# Side-chain requirements of a minibinder against a thioredoxin-like protein

The target is a thioredoxin-like fold domain-containing protein from Alphaproteobacteria, and the sequence used here may be one domain of it.

Target sequence: MAAKRTIEIFSTGCDVCAELVAQVRQAACDSCEVSVHAMQDADVAARAKALSIRALPAVVIDGTLADCCTGRGVDLAVLRNLGLGRA

The site combines helix and loop surfaces, spanning target residues T12 to E19, M39 to K49, I53 to P57 and C69 to R72. The binder, an 86-residue miniprotein, meets it mainly through its second and fourth helices.

Starting binder sequence: SSAERRAVARRIERVFRRVAPRMARKYGERIRRELYGMLRHIFEEGSVEEMEEFEERLRELLRNPSLELFRRLHYFAYMAGVDRRQ

The predicted pose of the binder on its target:
Amino acid sequence: MAAKRTIEIFSTGCDVCAELVAQVRQAACDSCEVSVHAMQDADVAARAKALSIRALPAVVIDGTLADCCTGRGVDLAVLRNLGLGRA
Amino acid sequence: SSAERRAVARRIERVFRRVAPRMARKYGERIRRELYGMLRHIFEEGSVEEMEEFEERLRELLRNPSLELFRRLHYFAYMAGVDRRQ
Repeated sequence: MAAKRTIEIFSTGCDVCAELVAQVRQAACDSCEVSVHAMQDADVAARAKALSIRALPAVVIDGTLADCCTGRGVDLAVLRNLGLGRA
Repeated sequence: SSAERRAVARRIERVFRRVAPRMARKYGERIRRELYGMLRHIFEEGSVEEMEEFEERLRELLRNPSLELFRRLHYFAYMAGVDRRQ
């Protein structure tokens, strides 16, 4: 049974969000599935609300909202501690 | 009402003209484009109540420029009107 790490990025498609997506994809490994969710989609907005997202862009790893993104960029150490790039 | 909506829109525009250059100077011109995207979305999709909250958050951002407040404003703006679109 293969377990892939699910990484969901909530994005508006803006330049700041695109930069985050690039950083996350660069740090991801072959066992990471990276999905980029466009906030303009109502289903995506509903999922963001259900996950208690309150700031954009946001990163969710295996259903856990990462506290990665309060500073100038993405805190890759936080993402790695949640499993980004480990399997 | 339409009159209420126009009044709050004018207040938002006045605050925005002060916020956008300050944020762009501090964090780069990409931030200005992002703020315009937020403004466009809130004017197109936001209720009067959501616009009033947006104004309050813009004023907070003007007083205390930070990426944390910017990212929270980003979320708020794009969630505006979401329940009415579905």

All structures and binding outcomes described here are computational estimates, and none has been measured. Each mutant is compared with the parent sequence, meaning the best design so far. Residues belong to the binder unless marked as the target's.

## Helix 2 and the ends of helix 4

The double mutant L67->M, E68->R leaves predicted binding essentially unchanged. In helix 4, methionine lies against target G71 and R72 as leucine does, while position 68 only grazes target T70 with either charge. That marginal contact may explain why the charge reversal is tolerated. Neither mutation is retained.

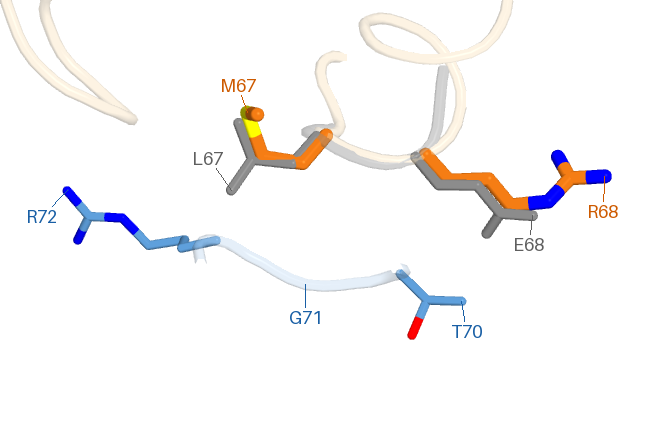
L67->M and E68->R beside target T70, G71 and R72, with old side chains in gray, new ones in orange and target residues in blue. In every panel, a dashed line is a polar contact in that particular model; some don't hold up in repeat predictions, and the text doesn't count them.

In helix 2, E34->H is expected to reduce affinity. The glutamate rests against target C14 and V16 and hydrogen-bonds to the backbone of target D15, despite their like charges. Histidine touches target C14 and D15 without that bond, and R30 stops packing against target D15. The ring may fit this stretch of backbone less well than a carboxylate.

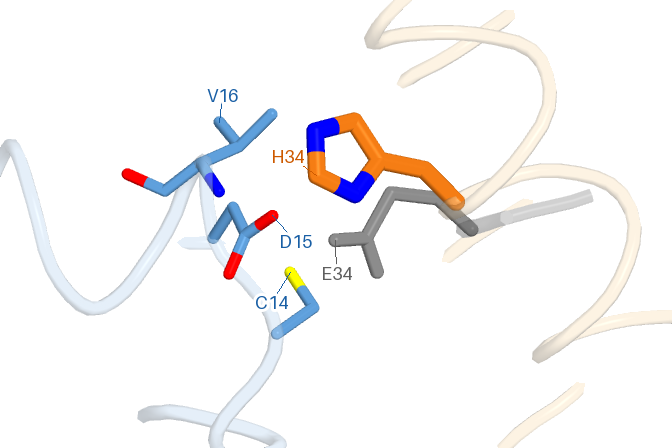
E34->H beside target C14, D15 and V16.

Combining M79->L with R85->E gives a mutant that underperforms in silico. M79, in helix 4, lies against target A45 and K49, whereas leucine reaches only the alanine. Loop residue R85 brushes target M39 and Q40, but glutamate finds no lasting contact. Added negative charge may be unwelcome near target D41 and D43, although the two mutations' effects cannot be separated.

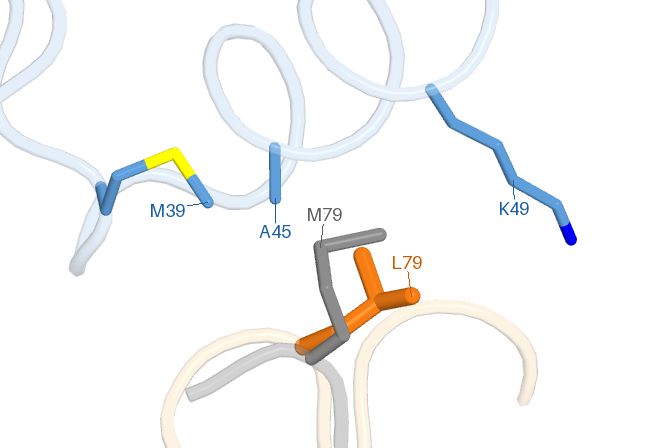
M79->L near target M39, A45 and K49.

With R30->D and E34->K, predicted binding stays about level. The mutant gives up the salt bridge from R30 to target E19 and the backbone hydrogen bond from E34, and neither new side chain engages the target steadily. R85 gains a contact with target A42, but the contacts do not readily explain why these losses cost so little.

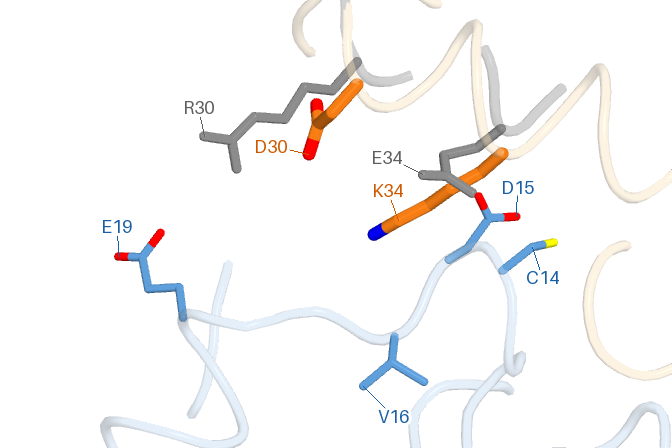
R30->D and E34->K opposite target C14, D15, V16 and E19.

The mutant carrying E68->Q and D83->W is inferior by the score. Glutamine remains at the fringe of target T70. In the loop, tryptophan settles against target A46 and K49, where aspartate only skims the lysine, while R30 loses its packing against target D15. The added hydrophobic contact thus brings no net benefit in this pairing.

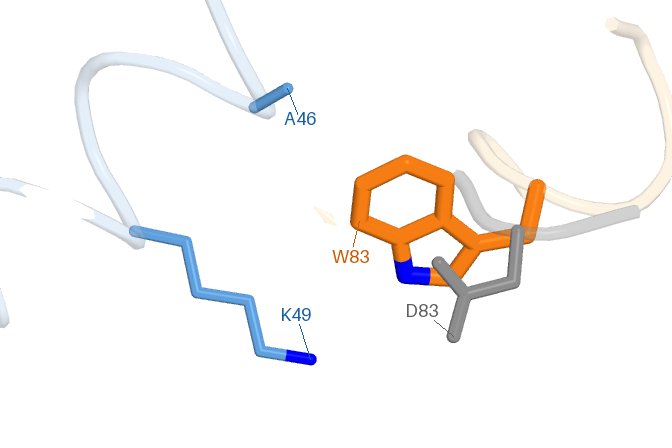
D83->W beside target A46 and K49.

Taken alone, L67->M has little effect on predicted affinity. Leucine's packing against target G71 and R72 loosens to a glancing contact, suggesting that a close fit here matters little. The starting design remains the parent sequence.

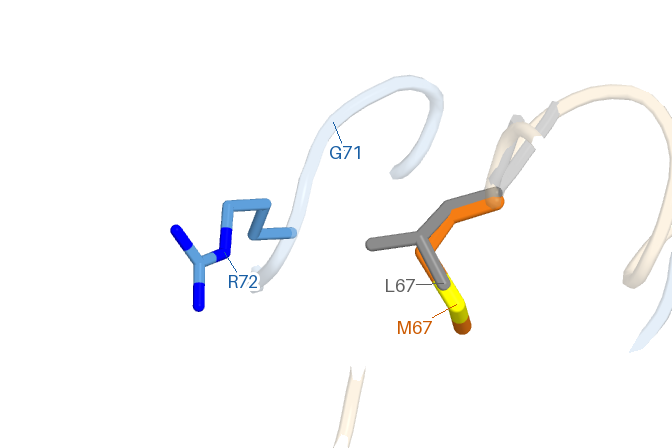
L67->M next to target G71 and R72.

## The tyrosines of helix 4 and the adjoining loop

Y75->K is expected to reduce affinity sharply. The tyrosine nestles among target M39, I53, R54, A55 and L56 and hydrogen-bonds to the backbone of target I53. The mutant cannot be placed reliably on the target, so its contacts are unknown. A flexible, charged lysine is probably a poor substitute for a ring on this largely nonpolar patch.

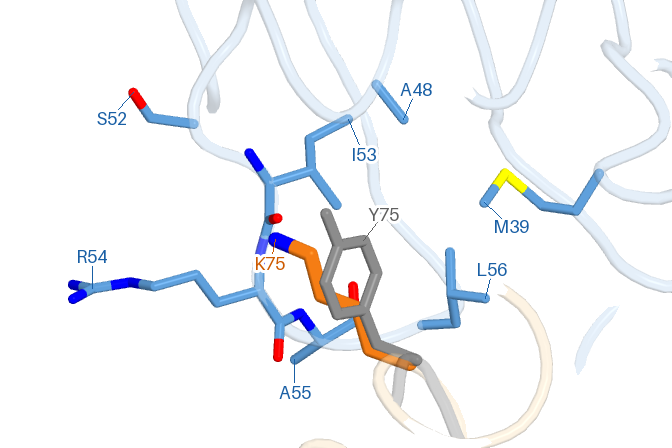
Y75->K laid onto the parent's pose, near target M39 and I53 to L56.

When M79->S and V82->A are made together, the modelled interface improves. Both side chains shrink: position 79 leaves target A45 and K49 and only grazes target M39, while loop position 82 trades packing against target A45 for light contact with target A42 and A45. Elsewhere, R85 gains hydrogen bonds to the backbone of target M39 and Q40, and the backbone of Y27 bonds to target R72. Reduced bulk may let the binder settle more favorably, though neither mutation can be credited alone. This mutant becomes the parent sequence.

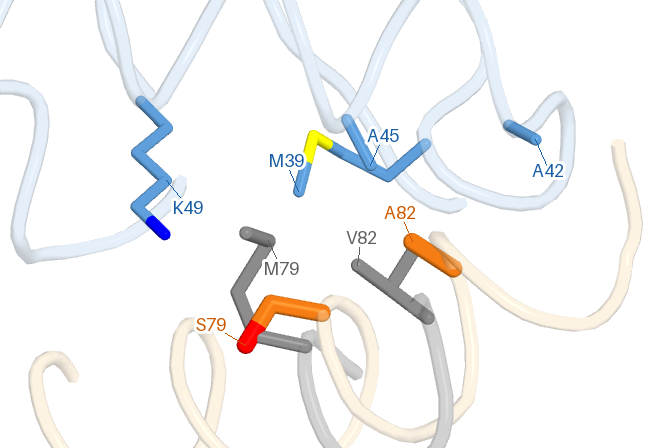
M79->S and V82->A facing target M39, A42, A45 and K49.

On this background, R30->S with Y78->F performs comparably in silico. Serine replaces the salt bridge to target E19 with a hydrogen bond to target R72, and phenylalanine preserves the tyrosine's packing against target T12 and Q40. One polar contact may offset the other.

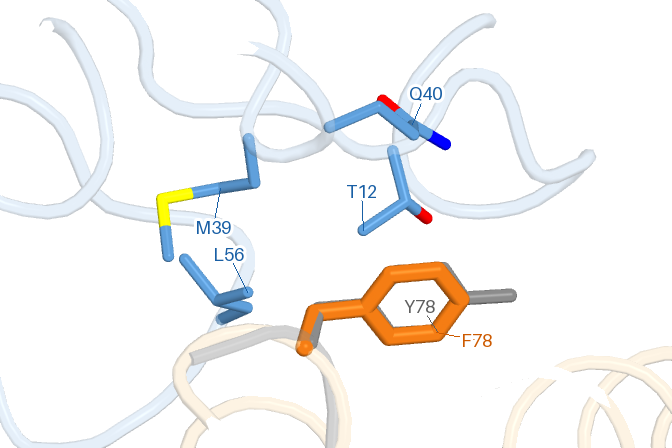
Y78->F among target T12, M39, Q40 and L56.

With Y78->H and R85->Y, the modelled interface deteriorates severely. The mutations replace both the ring lying against target T12 and Q40 and the arginine bonded to the backbone of target M39 and Q40. No trustworthy bound arrangement emerges, and either the smaller, more polar histidine or the missing arginine could be responsible.

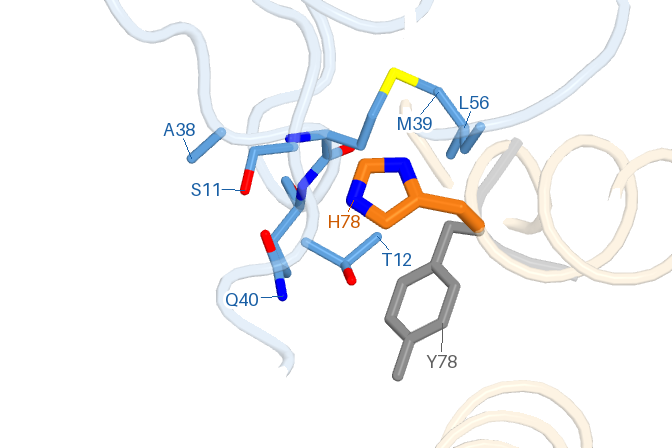
Y78->H superimposed on the parent's pose, near target T12, M39, Q40 and L56.

Y78->F by itself leaves predicted binding about the same. The ring still meets target T12 and Q40, although R85 loses its bond to target M39. The hydroxyl therefore appears dispensable, but the parent sequence keeps tyrosine.

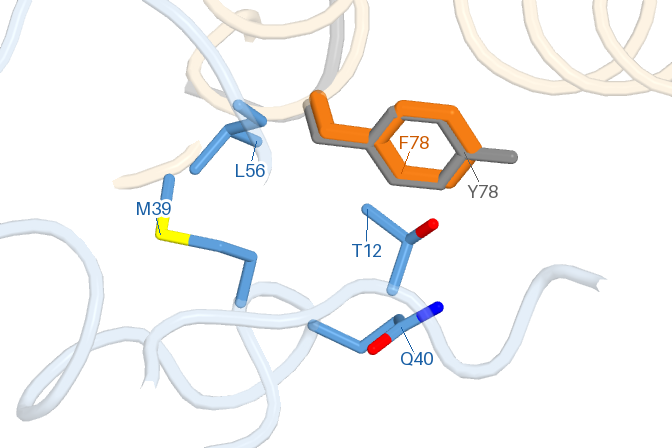
Y78->F with target T12, M39, Q40 and L56.

## Contacts around the target's cysteines and L56

The mutant pairing E34->D with H74->F underperforms in silico. Glutamate in this parent bonds to the backbone of target V16, whereas aspartate bonds to that of both target D15 and V16. In helix 4, phenylalanine retains histidine's packing against target T12 and L56 and adds target C14 and C17, but cannot hydrogen-bond to target T12. Y27 also loses its bond to target R72. This pair alone does not show which mutation is at fault.

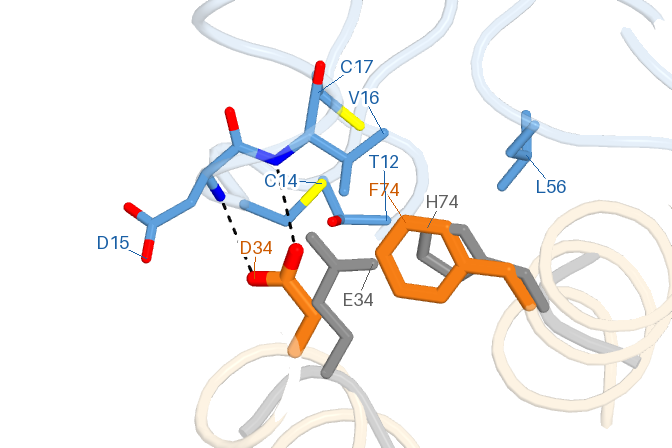
H74->F and E34->D around target T12, C14 to C17 and L56.

Predicted binding is reduced by R71->K, also in helix 4. Lysine keeps the main-chain hydrogen bond with target L56 and a bond to the backbone of target C69, while another backbone bond shifts from target P57 to G71. Packing against target A55 and C69 disappears, as do the hydrogen bonds from Y27 and R85, although H74 gains one to target L56. Arginine's length and flat guanidinium group seem to supply something that charge alone does not.

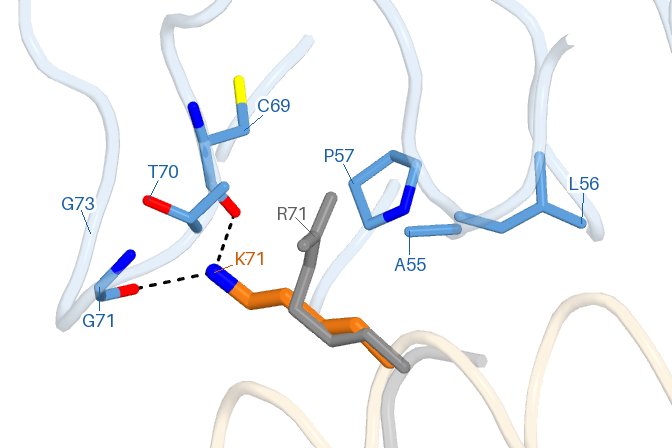
R71->K between target A55 to P57 and target C69 to G71.

H74->M is on a par with the parent sequence by the score. Methionine keeps the packing against target T12 and L56 and adds target C14, while losing the hydrogen bond to target T12. That bond appears replaceable when a flexible side chain fills the space.

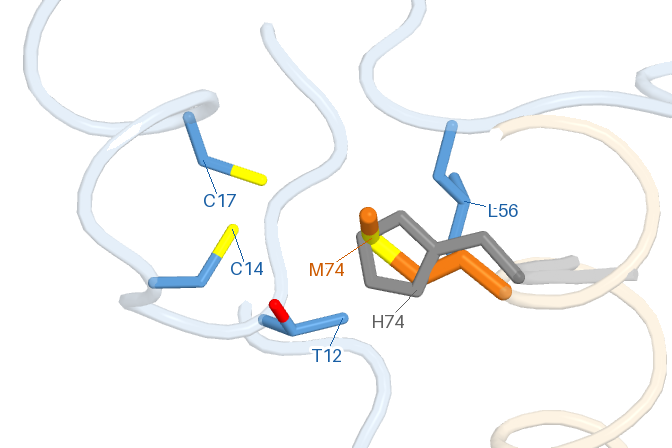
H74->M beside target T12, C14, C17 and L56.

Introduced into the current parent sequence, L67->M makes no appreciable difference to predicted binding. Methionine now loses steady contact with target G71 and R72 altogether, which supports a peripheral role for this position. Neither methionine substitution is carried forward.

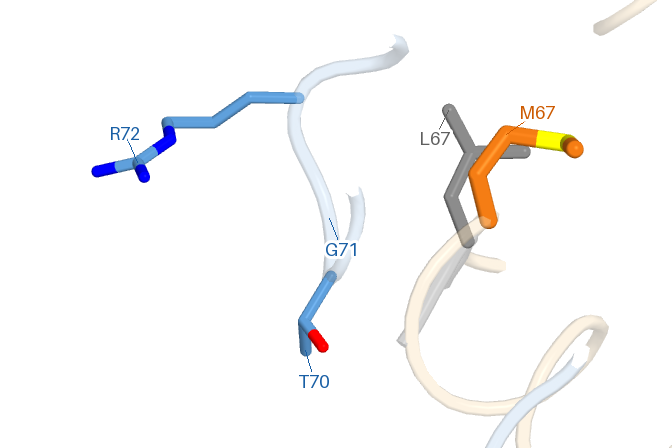
L67->M near target T70, G71 and R72.

The single mutation E34->D is expected to enhance affinity. The shorter side chain stays against target C14, shifts its packing from target V16 to D15, and hydrogen-bonds to the backbone of both. F70 now meets target V16, and H74 gains packing against target C14 and a bond to the backbone of target L56. Aspartate plausibly suits the backbone amides at the start of this target helix well enough to outweigh the like charge of target D15. The mutation is retained, and its result implicates H74->F in the earlier pair, perhaps because a large, rigid ring adapts less readily than methionine.

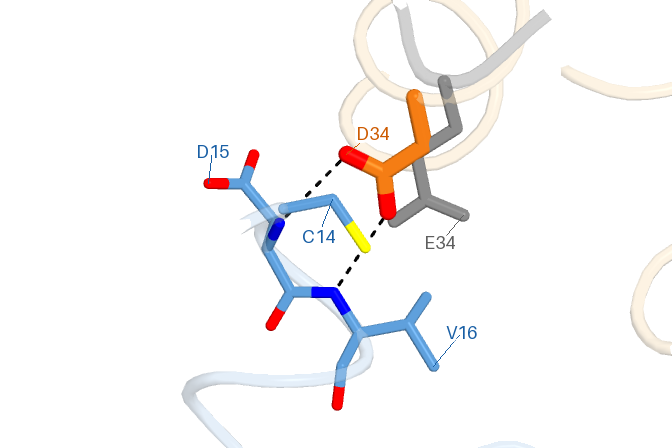
E34->D against target C14, D15 and V16.

## The interface as a whole

The best design carries E34->D, M79->S and V82->A. It far outperforms the starting design in silico, and its interface is predicted with confidence.

Final binder sequence: SSAERRAVARRIERVFRRVAPRMARKYGERIRRDLYGMLRHIFEEGSVEEMEEFEERLRELLRNPSLELFRRLHYFAYSAGADRRQ

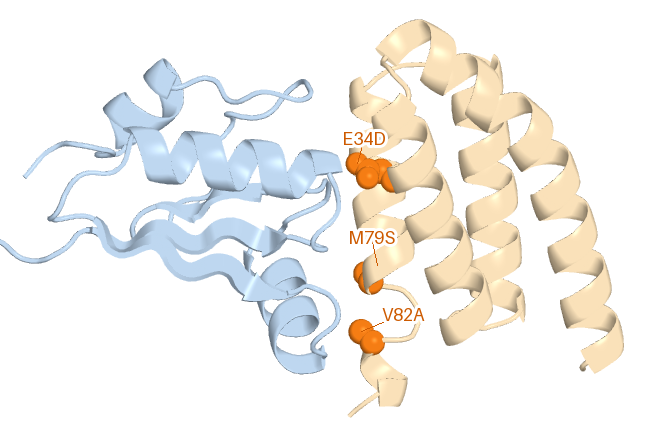
The whole final complex, with the target in pale blue, the binder in pale orange and side chains that differ from the start as orange spheres.

The predictions favor an interface carried by helix 4, with arginine at 71 beside target L56 and C69 and tyrosine at 75 on the patch formed by target M39 and I53 to L56. Position 74 accepts histidine or methionine, and position 78 tyrosine or phenylalanine. In helix 2, aspartate is preferred at 34, where it bonds to the backbone of target D15 and V16. Small residues are jointly favored at 79 and 82, and R85 seems worth keeping, although it is only ever mutated alongside another position. Positions 30, 67 and 68 appear tolerant of the substitutions tried. The predictions disfavor lysine at 71 or 75, histidine at 34 and probably phenylalanine at 74, along with the pairs L79 with E85, Q68 with W83 and, especially, H78 with Y85.